Designing an antibody Fv against an Amycolatopsis SRPBCC protein

The target was an SRPBCC family protein from Amycolatopsis, or possibly one domain of it. The antibody's site lay mainly across its beta strands and extended to a loop and a helix.

Target sequence: MSEFEAGRRMPATAEHVYAVAADAAHLDEWMPEPVAAPPDGRRDRLRLDWGGQGRGGWLHIASGEAGTSHATLHLSVPADQRGGDVPALIRESLDRLAVLSGSPG

Starting design: VH: QVQLVQSGAEVKKPGSSVKVSCKASGYTKIIYYINWVRQAPGQGLEWIGQINLNSGNTNYNAKFQGRVTITVDKSTTTAYMELSSLRSEDTAVYFCAGSDDEDVPGLLRYWGQGTTVTVSS VL: DIQMTQSPSSLSASVGDRVTITCKASQDIYEFLAWYQQKPGKAPKFLIYYVDNLKWGVPDRFSGSGSGTDFTLTISSLQPEDFATYFCQQFYKTPLTFGQGTKLEIK

This is the structural model for those sequences.
């Protein structure tokens, strides 16, 4: 398994970013890849976990200064899989989540 | 995977300077910052400063301001830390540590093996 | 500057014990806290970040908790390879600062 990770400052509270990320209506808008089953949400930790066939990931949001937070996105990819630039995929996903989370509610 | 490899041990006289290198290898495009941290014998960890590998911008611990210069060679992804006017209390192991988070310079995920600098007359 | 104070400074324990190390910040650092393990002659090893995120590959007997100014590292069942010195570190503001370390020794 190859492990890839990136983080990004978010323009909203950790609770708000988590609520947006965990919302089934937004999963396809931000997630780095399609998932077969809904992510497992840990609201008390502001964390989502998911798994695929040999692929999986998690998202965690840490609280920061008022009105801000930090999202960390992790993907596990089988070492023999070919595909695009996984670090870029993660970055693009975090950027989409930031846009979704910065929109007036 | 990212590795940080540092230059070898140095023995220096008081009043001289030392320059330690820290070369990143592997998937280096995810490394945004290099930090320098030292550890005197039997002591804790002390942050010296950091550099943004893309912009070259530095931030130094005030304790070392005026004696430390951190630079980067972008073409080789190598950071350098130069400490001048050496004293016996600068005897320590010097580590470089890398952050892979563009927004969090102080997330010290990757560490070099350390470079022992001994300052003695 | 943000002072980080660890407790205890040293600790003797046996394999299988549950151990707890605390770290206090002199001001609110939110969740910008990391833990490191260091063995003699080696560089610090990154263990935990953002209070409770384990670096991939770190055994799940390690856990972190806390927020704001009070933080805890717990090892639920101590193993022989866990005897080392542990440091907390705040990464909220420069200068980056570390706790003084907790030396965990075999009883």
């Amino acid at each position: 398994m190859s492990e890839f990770e990136a983080g990004r400052r978010m323009p909203a509270t950790a609770e708000h970013v988590y609520a947006v990320a965990a919302d089934a209506a937004h999963l396809d808008e931000w997630m780095p890849e399609p998932v077969a089953a809904p992510p497992d949400g840990r609201r008390d930790r502001l964390r989502l976990d998911w798994g695929g066939q040999g692929r999986g990931g998690w998202l965690h949001i840490a609280s920061g200064e008022a009105g801000t937070s930090h999202a960390t996105l992790h993907l596990s990819v089988p070492a023999d899989q070919r595909g695009g630039d996984v670090p870029a995929l993660i970055r693009e996903s975090l950027d989409r989540l930031a846009v979704l989370s910065g929109s007036p509610g | 995977q990212v590795q940080l490899v540092q230059s070898g041990a140095e023995v220096k006289k008081p009043g001289s300077s030392v320059k330690v290198s820290c070369k990143a290898s592997g998937y280096t495009k995810i490394i945004y910052y290099i930090n320098w941290v030292r550890q005197a014998p039997g002591q804790g960890l002390e942050w010296i400063g950091q550099i943004n590998l893309n912009s070259g911008n530095t931030n130094y611990n005030a304790k070392f301001q005026g004696r430390v210069t951190i630079t980067v060679d972008k073409s080789t992804t190598t950071a350098y830390m130069e400490l001048s006017s050496l004293r016996s209390e600068d005897t320590a192991v010097y580590f470089c540590a890398g952050s892979d988070d563009e927004d969090v310079p102080g997330l010290l995920r990757y560490w070099g093996q350390g470079t022992t600098v001994t300052v003695s007359s | 500057d943000i002072q980080m104070t660890q407790s205890p400074s040293s600790l003797s324990a046996s394999v299988g014990d549950r151990v707890t190390i605390t770290c206090k910040a002199s001001q609110d650092i939110y969740e910008f806290l990391a833990w490191y393990q260091q063995k003699p002659g080696k560089a610090p090893k990154f263990l935990i970040y953002y209070v409770d995120n384990l670096k991939w590959g770190v055994p799940d007997r390690f856990s972190g908790s806390g927020s704001g100014t009070d933080f805890t590292l717990t090892i639920s069942s101590l193993q022989p390879e866990d005897f080392a010195t542990y440091f907390c570190q705040q990464f909220y503001k420069t200068p980056l600062t570390f706790g003084q370390g907790t030396k965990l020794e075999i009883k």

Binder residues are marked HC (heavy chain) or LC (light chain), unmarked residues are the target's, and numbering is sequential along each chain. All structures, and all verdicts on whether a mutation helped, hurt or left binding alone, came from computation rather than measurement.

At the start, CDR-H1 reached Asp85 and Pro87, and CDR-H3 met Glu5, Gly7, Arg9 and His70. The light chain spanned the strands from Glu3 to Glu65. Each variant was made from, and compared with, the best design so far, called the working design.

1. Glutamine in place of HC Asp103, with leucine in place of LC Tyr50, was predicted to weaken binding greatly. The aspartate had hydrogen-bonded to the Arg9 backbone, while the tyrosine had lain against Ala62 and hydrogen-bonded to His70. The variant could not be placed reliably, so lost charge and lost aromatic contact were both possible causes.

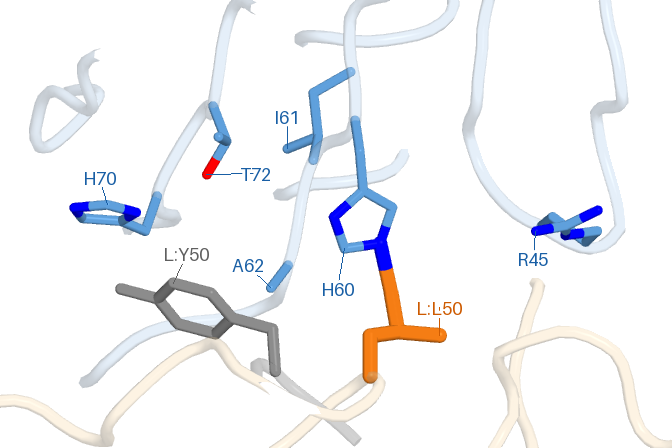
Leucine (orange) in place of LC Tyr50 (gray), with target residues in blue, including His60, Ala62 and His70. Here and below, any dashes link polar atoms that lie close in one sampled model; the text goes by what most predictions agree on, which may be fewer bonds.

2. With isoleucine in place of HC Tyr27 and lysine in place of LC Glu31, the modelled interface deteriorated sharply, and no trustworthy pose emerged. Isoleucine could not reproduce the tyrosine's hydrogen bond to Asp85, and lysine reversed a charge beside Ala62 and Ser63. Either may have been responsible.

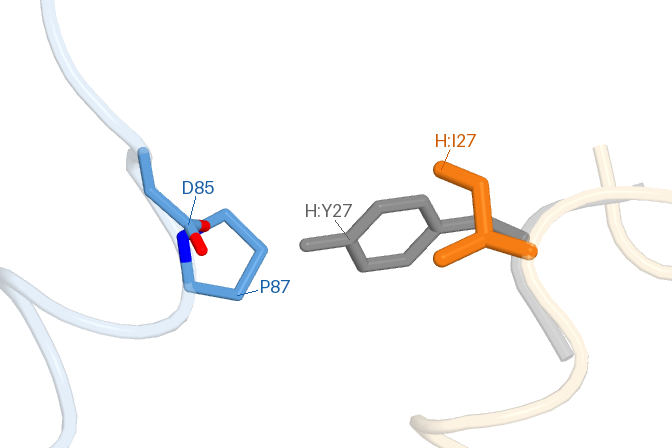
Isoleucine in place of HC Tyr27 near Asp85 and Pro87, with the variant overlaid on the earlier design's pose.

3. Glutamine in place of HC Asp100 and phenylalanine in place of LC Asp52 were together predicted to strengthen binding. Neither aspartate had engaged the target firmly. The glutamine now hydrogen-bonded to the Glu5 backbone, and the phenyl ring rested against Arg45, a favorable kind of partner for an aromatic. HC Asp101 traded its hydrogen bond to His70 for one to the Gly7 backbone. The credit could not be divided, and the pair entered the working design.

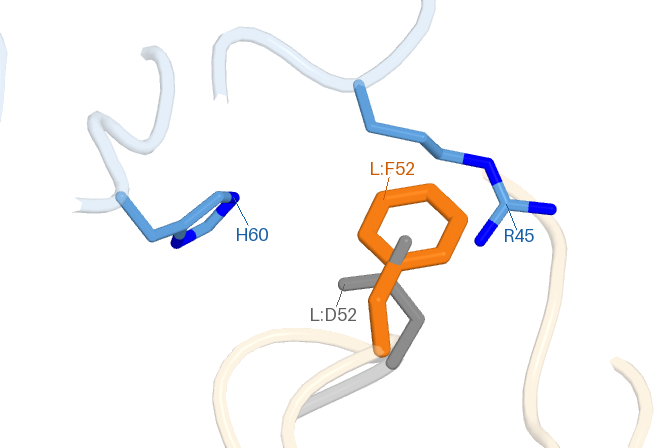
Phenylalanine in place of LC Asp52, beside Arg45 and His60.

4. Histidine in place of LC Lys55 gave what was expected to be a stronger binder. Neither side chain touched the target consistently, so the effect was presumably indirect. LC Tyr49 gained contact with Trp58 and HC Val104 with His70, while hydrogen bonds to Glu3 and Gly7 disappeared. The histidine was carried forward.

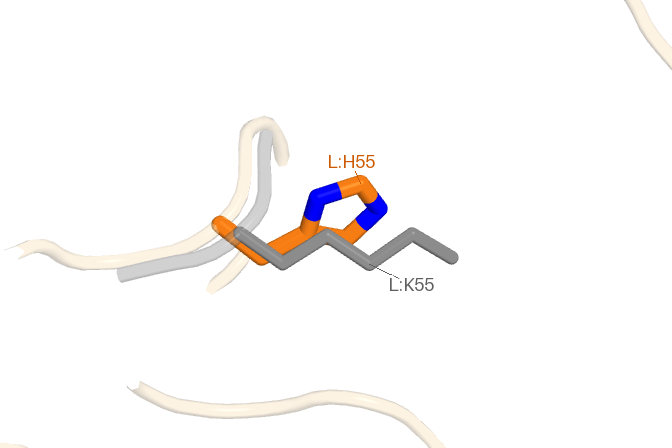
Histidine in place of LC Lys55, with no target residue near enough to draw.

5. Aspartate in place of LC Glu31, plus phenylalanine in place of LC Tyr92, left predicted binding about the same. The shorter acid stayed against Ala62 and hydrogen-bonded to the Ser63 backbone. The phenylalanine still lay against Glu65 but lacked the hydroxyl that had bonded to it. Neither mutation was kept.

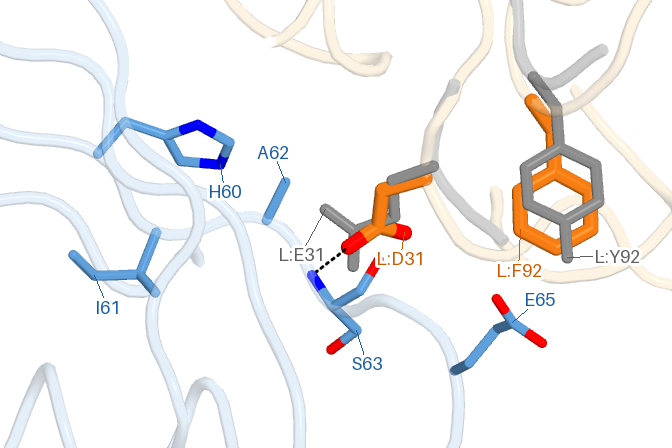
Aspartate in place of LC Glu31 and phenylalanine in place of LC Tyr92, with Ala62, Ser63 and Glu65.

6. Asparagine in place of HC Arg109 and tyrosine in place of LC Phe52 were predicted to weaken binding. The short, neutral amide gave up the salt bridge to Glu5, and HC Gln100 also lost its hold on that residue's backbone. The tyrosine still met Arg45. The contacts suggested trouble around Glu5 but did not clear the tyrosine.

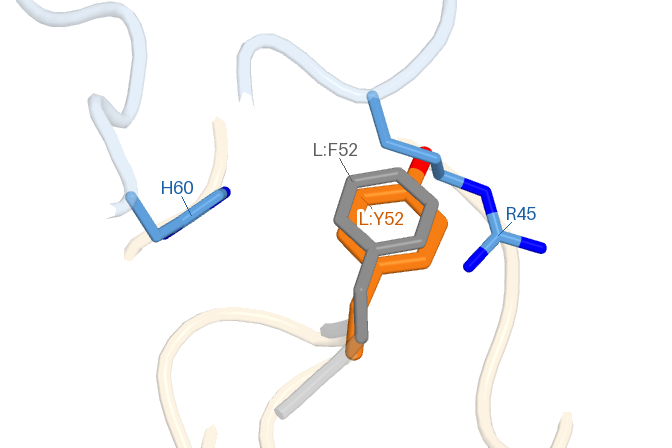
Tyrosine in place of LC Phe52, near Arg45 and His60.

7. The variant with tyrosine in place of LC Glu31 and serine in place of LC Tyr49 was expected to be a much weaker binder. LC Tyr49, a framework residue, had hydrogen-bonded to Glu5 and lain against it and Trp58, and serine was too short to do likewise. The new tyrosine met Ser63 instead of Ala62. Fresh heavy-chain contacts with Ala6, Asp85 and Pro87 evidently did not compensate.

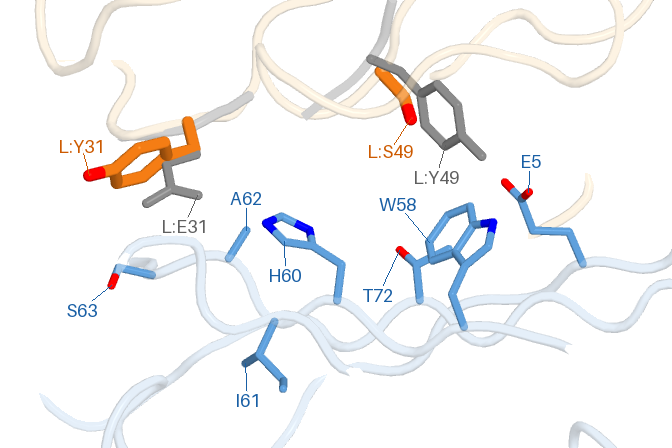
Tyrosine in place of LC Glu31 and serine in place of LC Tyr49, with Glu5, Trp58, Ala62 and Ser63.

8. Arginine in place of HC Gln100, together with glutamate in place of LC Tyr30, made the modelled interface deteriorate badly. The complex had no dependable pose. The glutamine had bonded to the Glu5 backbone, and the tyrosine had covered Gly64 and Glu65. An acid beside Glu65 may have been repelled, though the bulkier arginine could also have contributed.

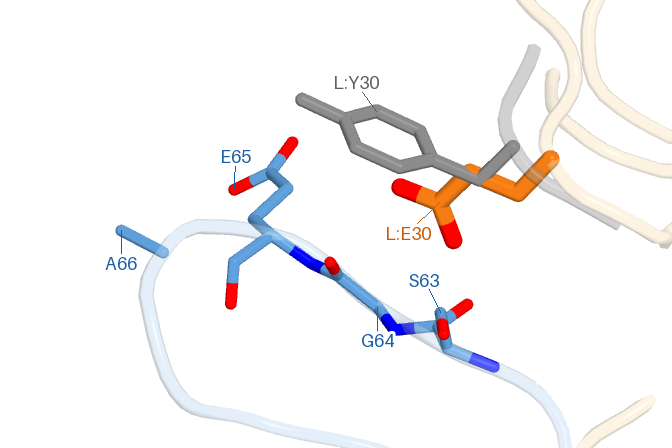
Glutamate in place of LC Tyr30, near Gly64 and Glu65.

9. Valine in place of LC Asn53 made no clear difference to predicted binding. It gave up the hydrogen bonds to Arg47 and His60 but remained against Trp58 and His60, which suggested that filling this space mattered more than polar bonding. The working design retained asparagine.

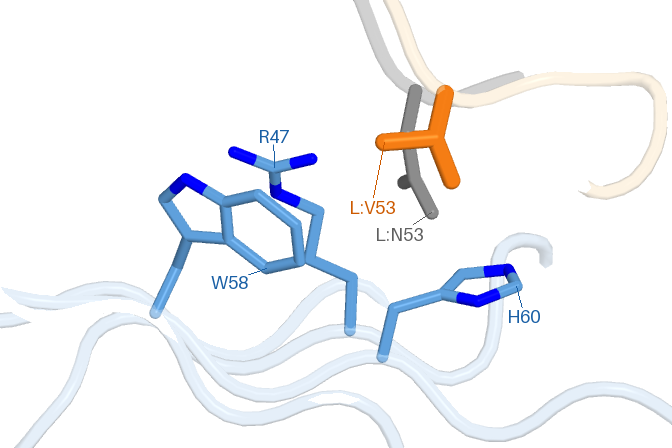
Valine in place of LC Asn53, with Arg47, Trp58 and His60.

10. A large weakening of binding was predicted for tyrosine in place of HC Asp103 with methionine in place of LC Tyr49. The new tyrosine lay along Arg8 and Arg9 but lacked the aspartate's charge and its bond to the Arg9 backbone. Methionine still touched Glu5 and Trp58, without the hydrogen bond to Glu5. Nonpolar contact apparently could not replace the polar interactions at one or both positions.

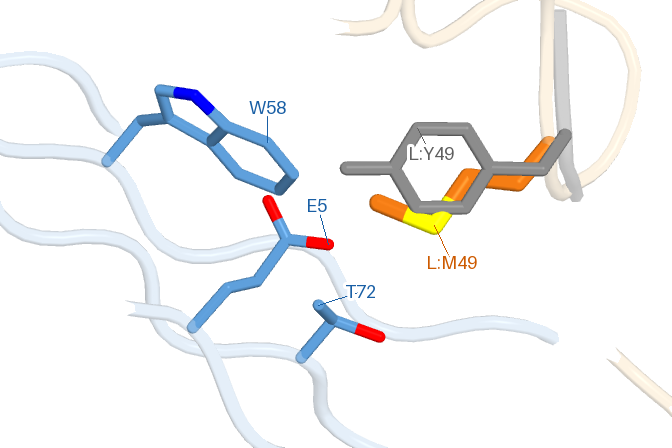
Methionine in place of LC Tyr49, with Glu5, Trp58 and Thr72.

11. Serine in place of HC Gln100 and phenylalanine in place of LC Tyr92 yielded what was expected to be a weaker binder. Serine no longer reached the Glu5 backbone, and phenylalanine again touched Glu65 without bonding to it. Since that phenylalanine had been tolerated in variant 5, the serine was the likelier cause.

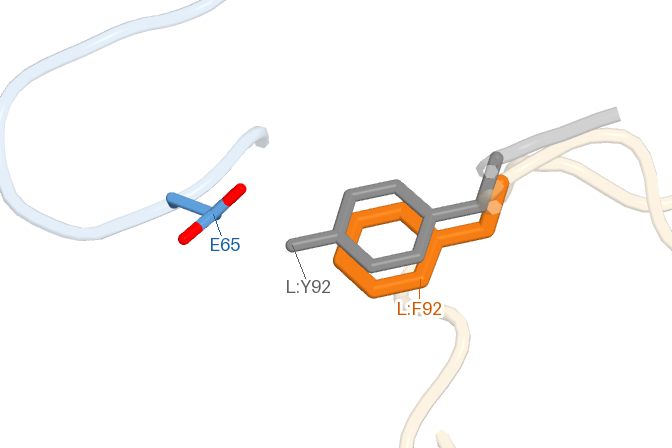
Phenylalanine in place of LC Tyr92, beside Glu65.

12. The modelled interface deteriorated severely with asparagine in place of LC Glu31 and tryptophan in place of LC Asn53. No reliable arrangement was found. An indole may have been too large for the space among Arg47, Trp58 and His60, but the charge next to Ala62 had been removed as well.

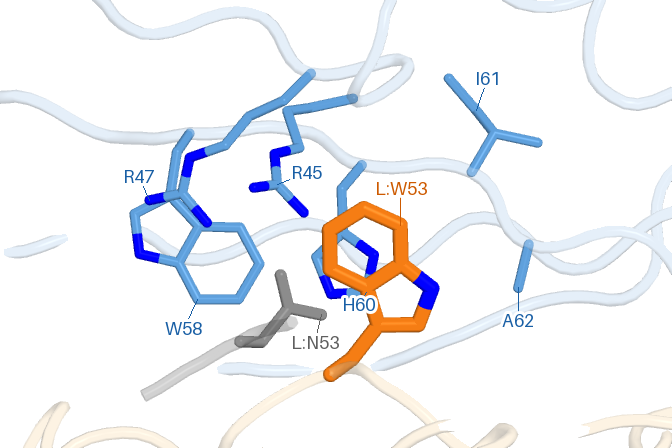
Tryptophan in place of LC Asn53, among residues including Arg47, Trp58 and His60.

13. Aspartate in place of HC Glu102, with tyrosine in place of LC Phe52, was predicted to weaken binding. Neither acid made lasting target contact, and the tyrosine stayed against Arg45. LC Trp56 left His74 and regained its bond to Glu3, but the contacts offered no clear explanation. The tyrosine, shared with variant 6, was suspect though unproven.

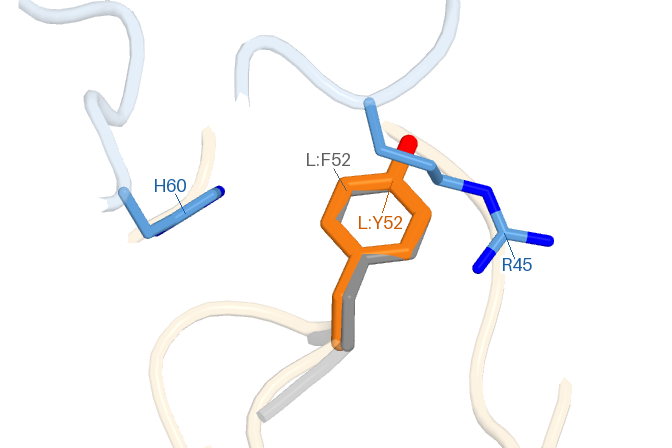
Tyrosine in place of LC Phe52, alongside Arg45 and His60.

14. With aspartate in place of LC Tyr92, predicted binding was essentially unchanged. The hydrogen bond and ring contact with Glu65 both vanished, so this position seemed to contribute little despite looking well engaged. The mutation was not adopted.

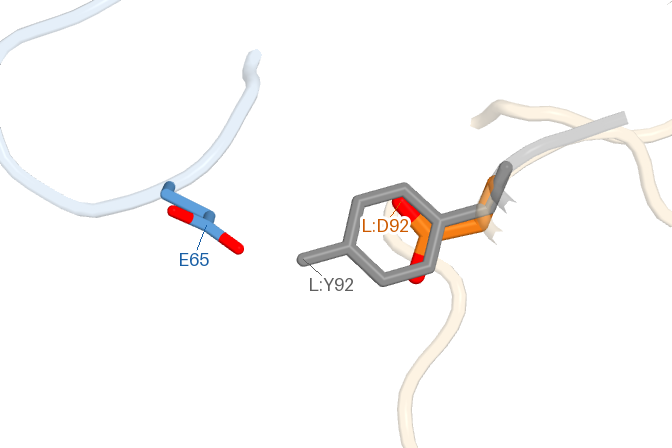
Aspartate in place of LC Tyr92, near Glu65.

15. Asparagine in place of HC Arg109 and glycine in place of LC Lys93 were expected to make a far weaker binder. The pose became uncertain. The lysine had made no regular target contact, whereas the arginine had paired with Glu5, so suspicion again fell on the salt bridge. Glycine may also have loosened CDR-L3.

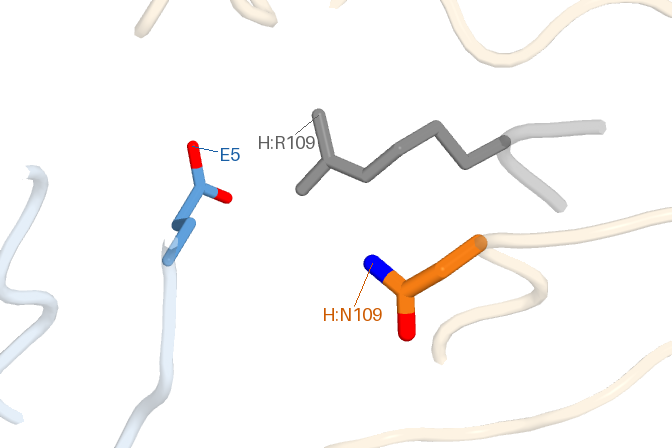
Asparagine in place of HC Arg109, near Glu5.

16. Glycine in place of LC Asn53, combined with tryptophan in place of LC Tyr92, was predicted to weaken binding drastically. No convincing complex resulted. Unlike valine, glycine offered no side chain to Trp58 and His60. The position facing Glu65 had tolerated smaller replacements, but tryptophan's bulk could not be excluded as a cause.

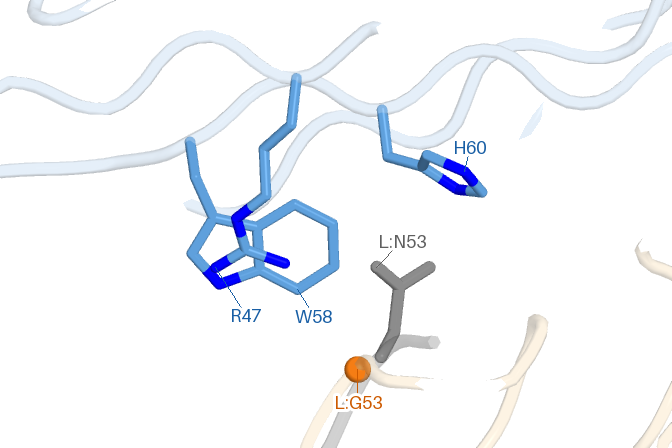
Glycine in place of LC Asn53, with Arg47, Trp58 and His60.

17. With asparagine in place of HC Asp101 and methionine in place of HC Val104, the modelled interface improved. The asparagine only grazed Gly7, and methionine lay against His70 as valine had. The larger change was in HC Asp103, which settled against Arg8 and Arg9 and hydrogen-bonded to His70, while LC Tyr50 lost contact with that histidine. The mutations may have reshaped CDR-H3, though their separate effects were unknown. Both were kept.

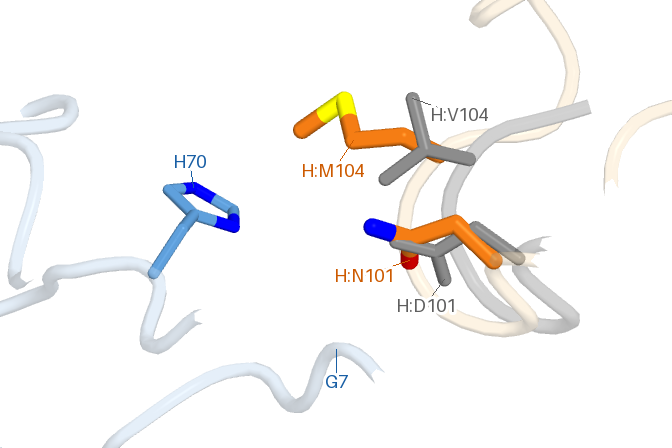
Asparagine in place of HC Asp101 and methionine in place of HC Val104, with Gly7 and His70.

Variant 17 was the best design overall, carrying HC Gln100, HC Asn101, HC Met104, LC Phe52 and LC His55. It was predicted to bind far more strongly than the starting design, and its interface was modelled with confidence.

Final design: VH: QVQLVQSGAEVKKPGSSVKVSCKASGYTKIIYYINWVRQAPGQGLEWIGQINLNSGNTNYNAKFQGRVTITVDKSTTTAYMELSSLRSEDTAVYFCAGSQNEDMPGLLRYWGQGTTVTVSS VL: DIQMTQSPSSLSASVGDRVTITCKASQDIYEFLAWYQQKPGKAPKFLIYYVFNLHWGVPDRFSGSGSGTDFTLTISSLQPEDFATYFCQQFYKTPLTFGQGTKLEIK

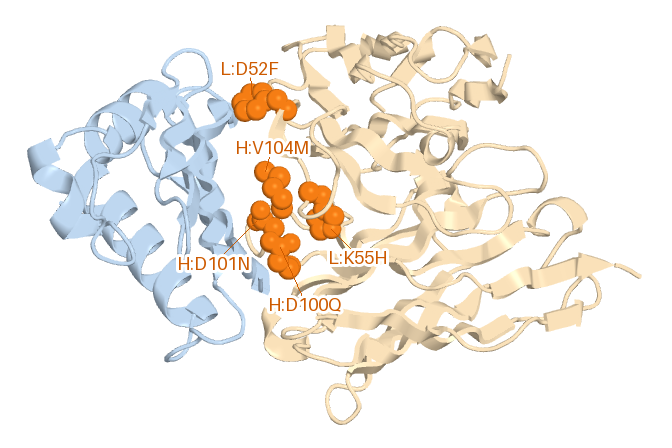
The final complex, with the target pale blue, the binder pale orange and the side chains that differ from the start as orange spheres.

The predictions favored surrounding Glu5 with a positive charge at HC 109, an amide reaching its backbone from HC 100, and a tyrosine at LC 49 that also met Trp58. They favored an acid at HC 103 beside Arg8, Arg9 and His70, with asparagine at HC 101 and methionine at HC 104. In the light chain they favored phenylalanine at LC 52 against Arg45, a compact side chain at LC 53, an acid at LC 31 and, indirectly, histidine at LC 55. Tyrosines at LC 30 and LC 50 covered Gly64, Glu65, His60 and Ala62, whereas LC 92 was comparatively permissive. The HC Lys29 salt bridge to Asp85 and the LC Trp56 contacts with Glu3 and His74 remained, but those positions were never varied.

The predictions argued against stripping Glu5 of its polar partners, removing the charge at HC 103 or LC 31, replacing the tyrosines at HC 27, LC 30 or LC 50, adding a hydroxyl at LC 52, and putting glycine or tryptophan at LC 53. These warnings came from paired mutations, so each remained an inference.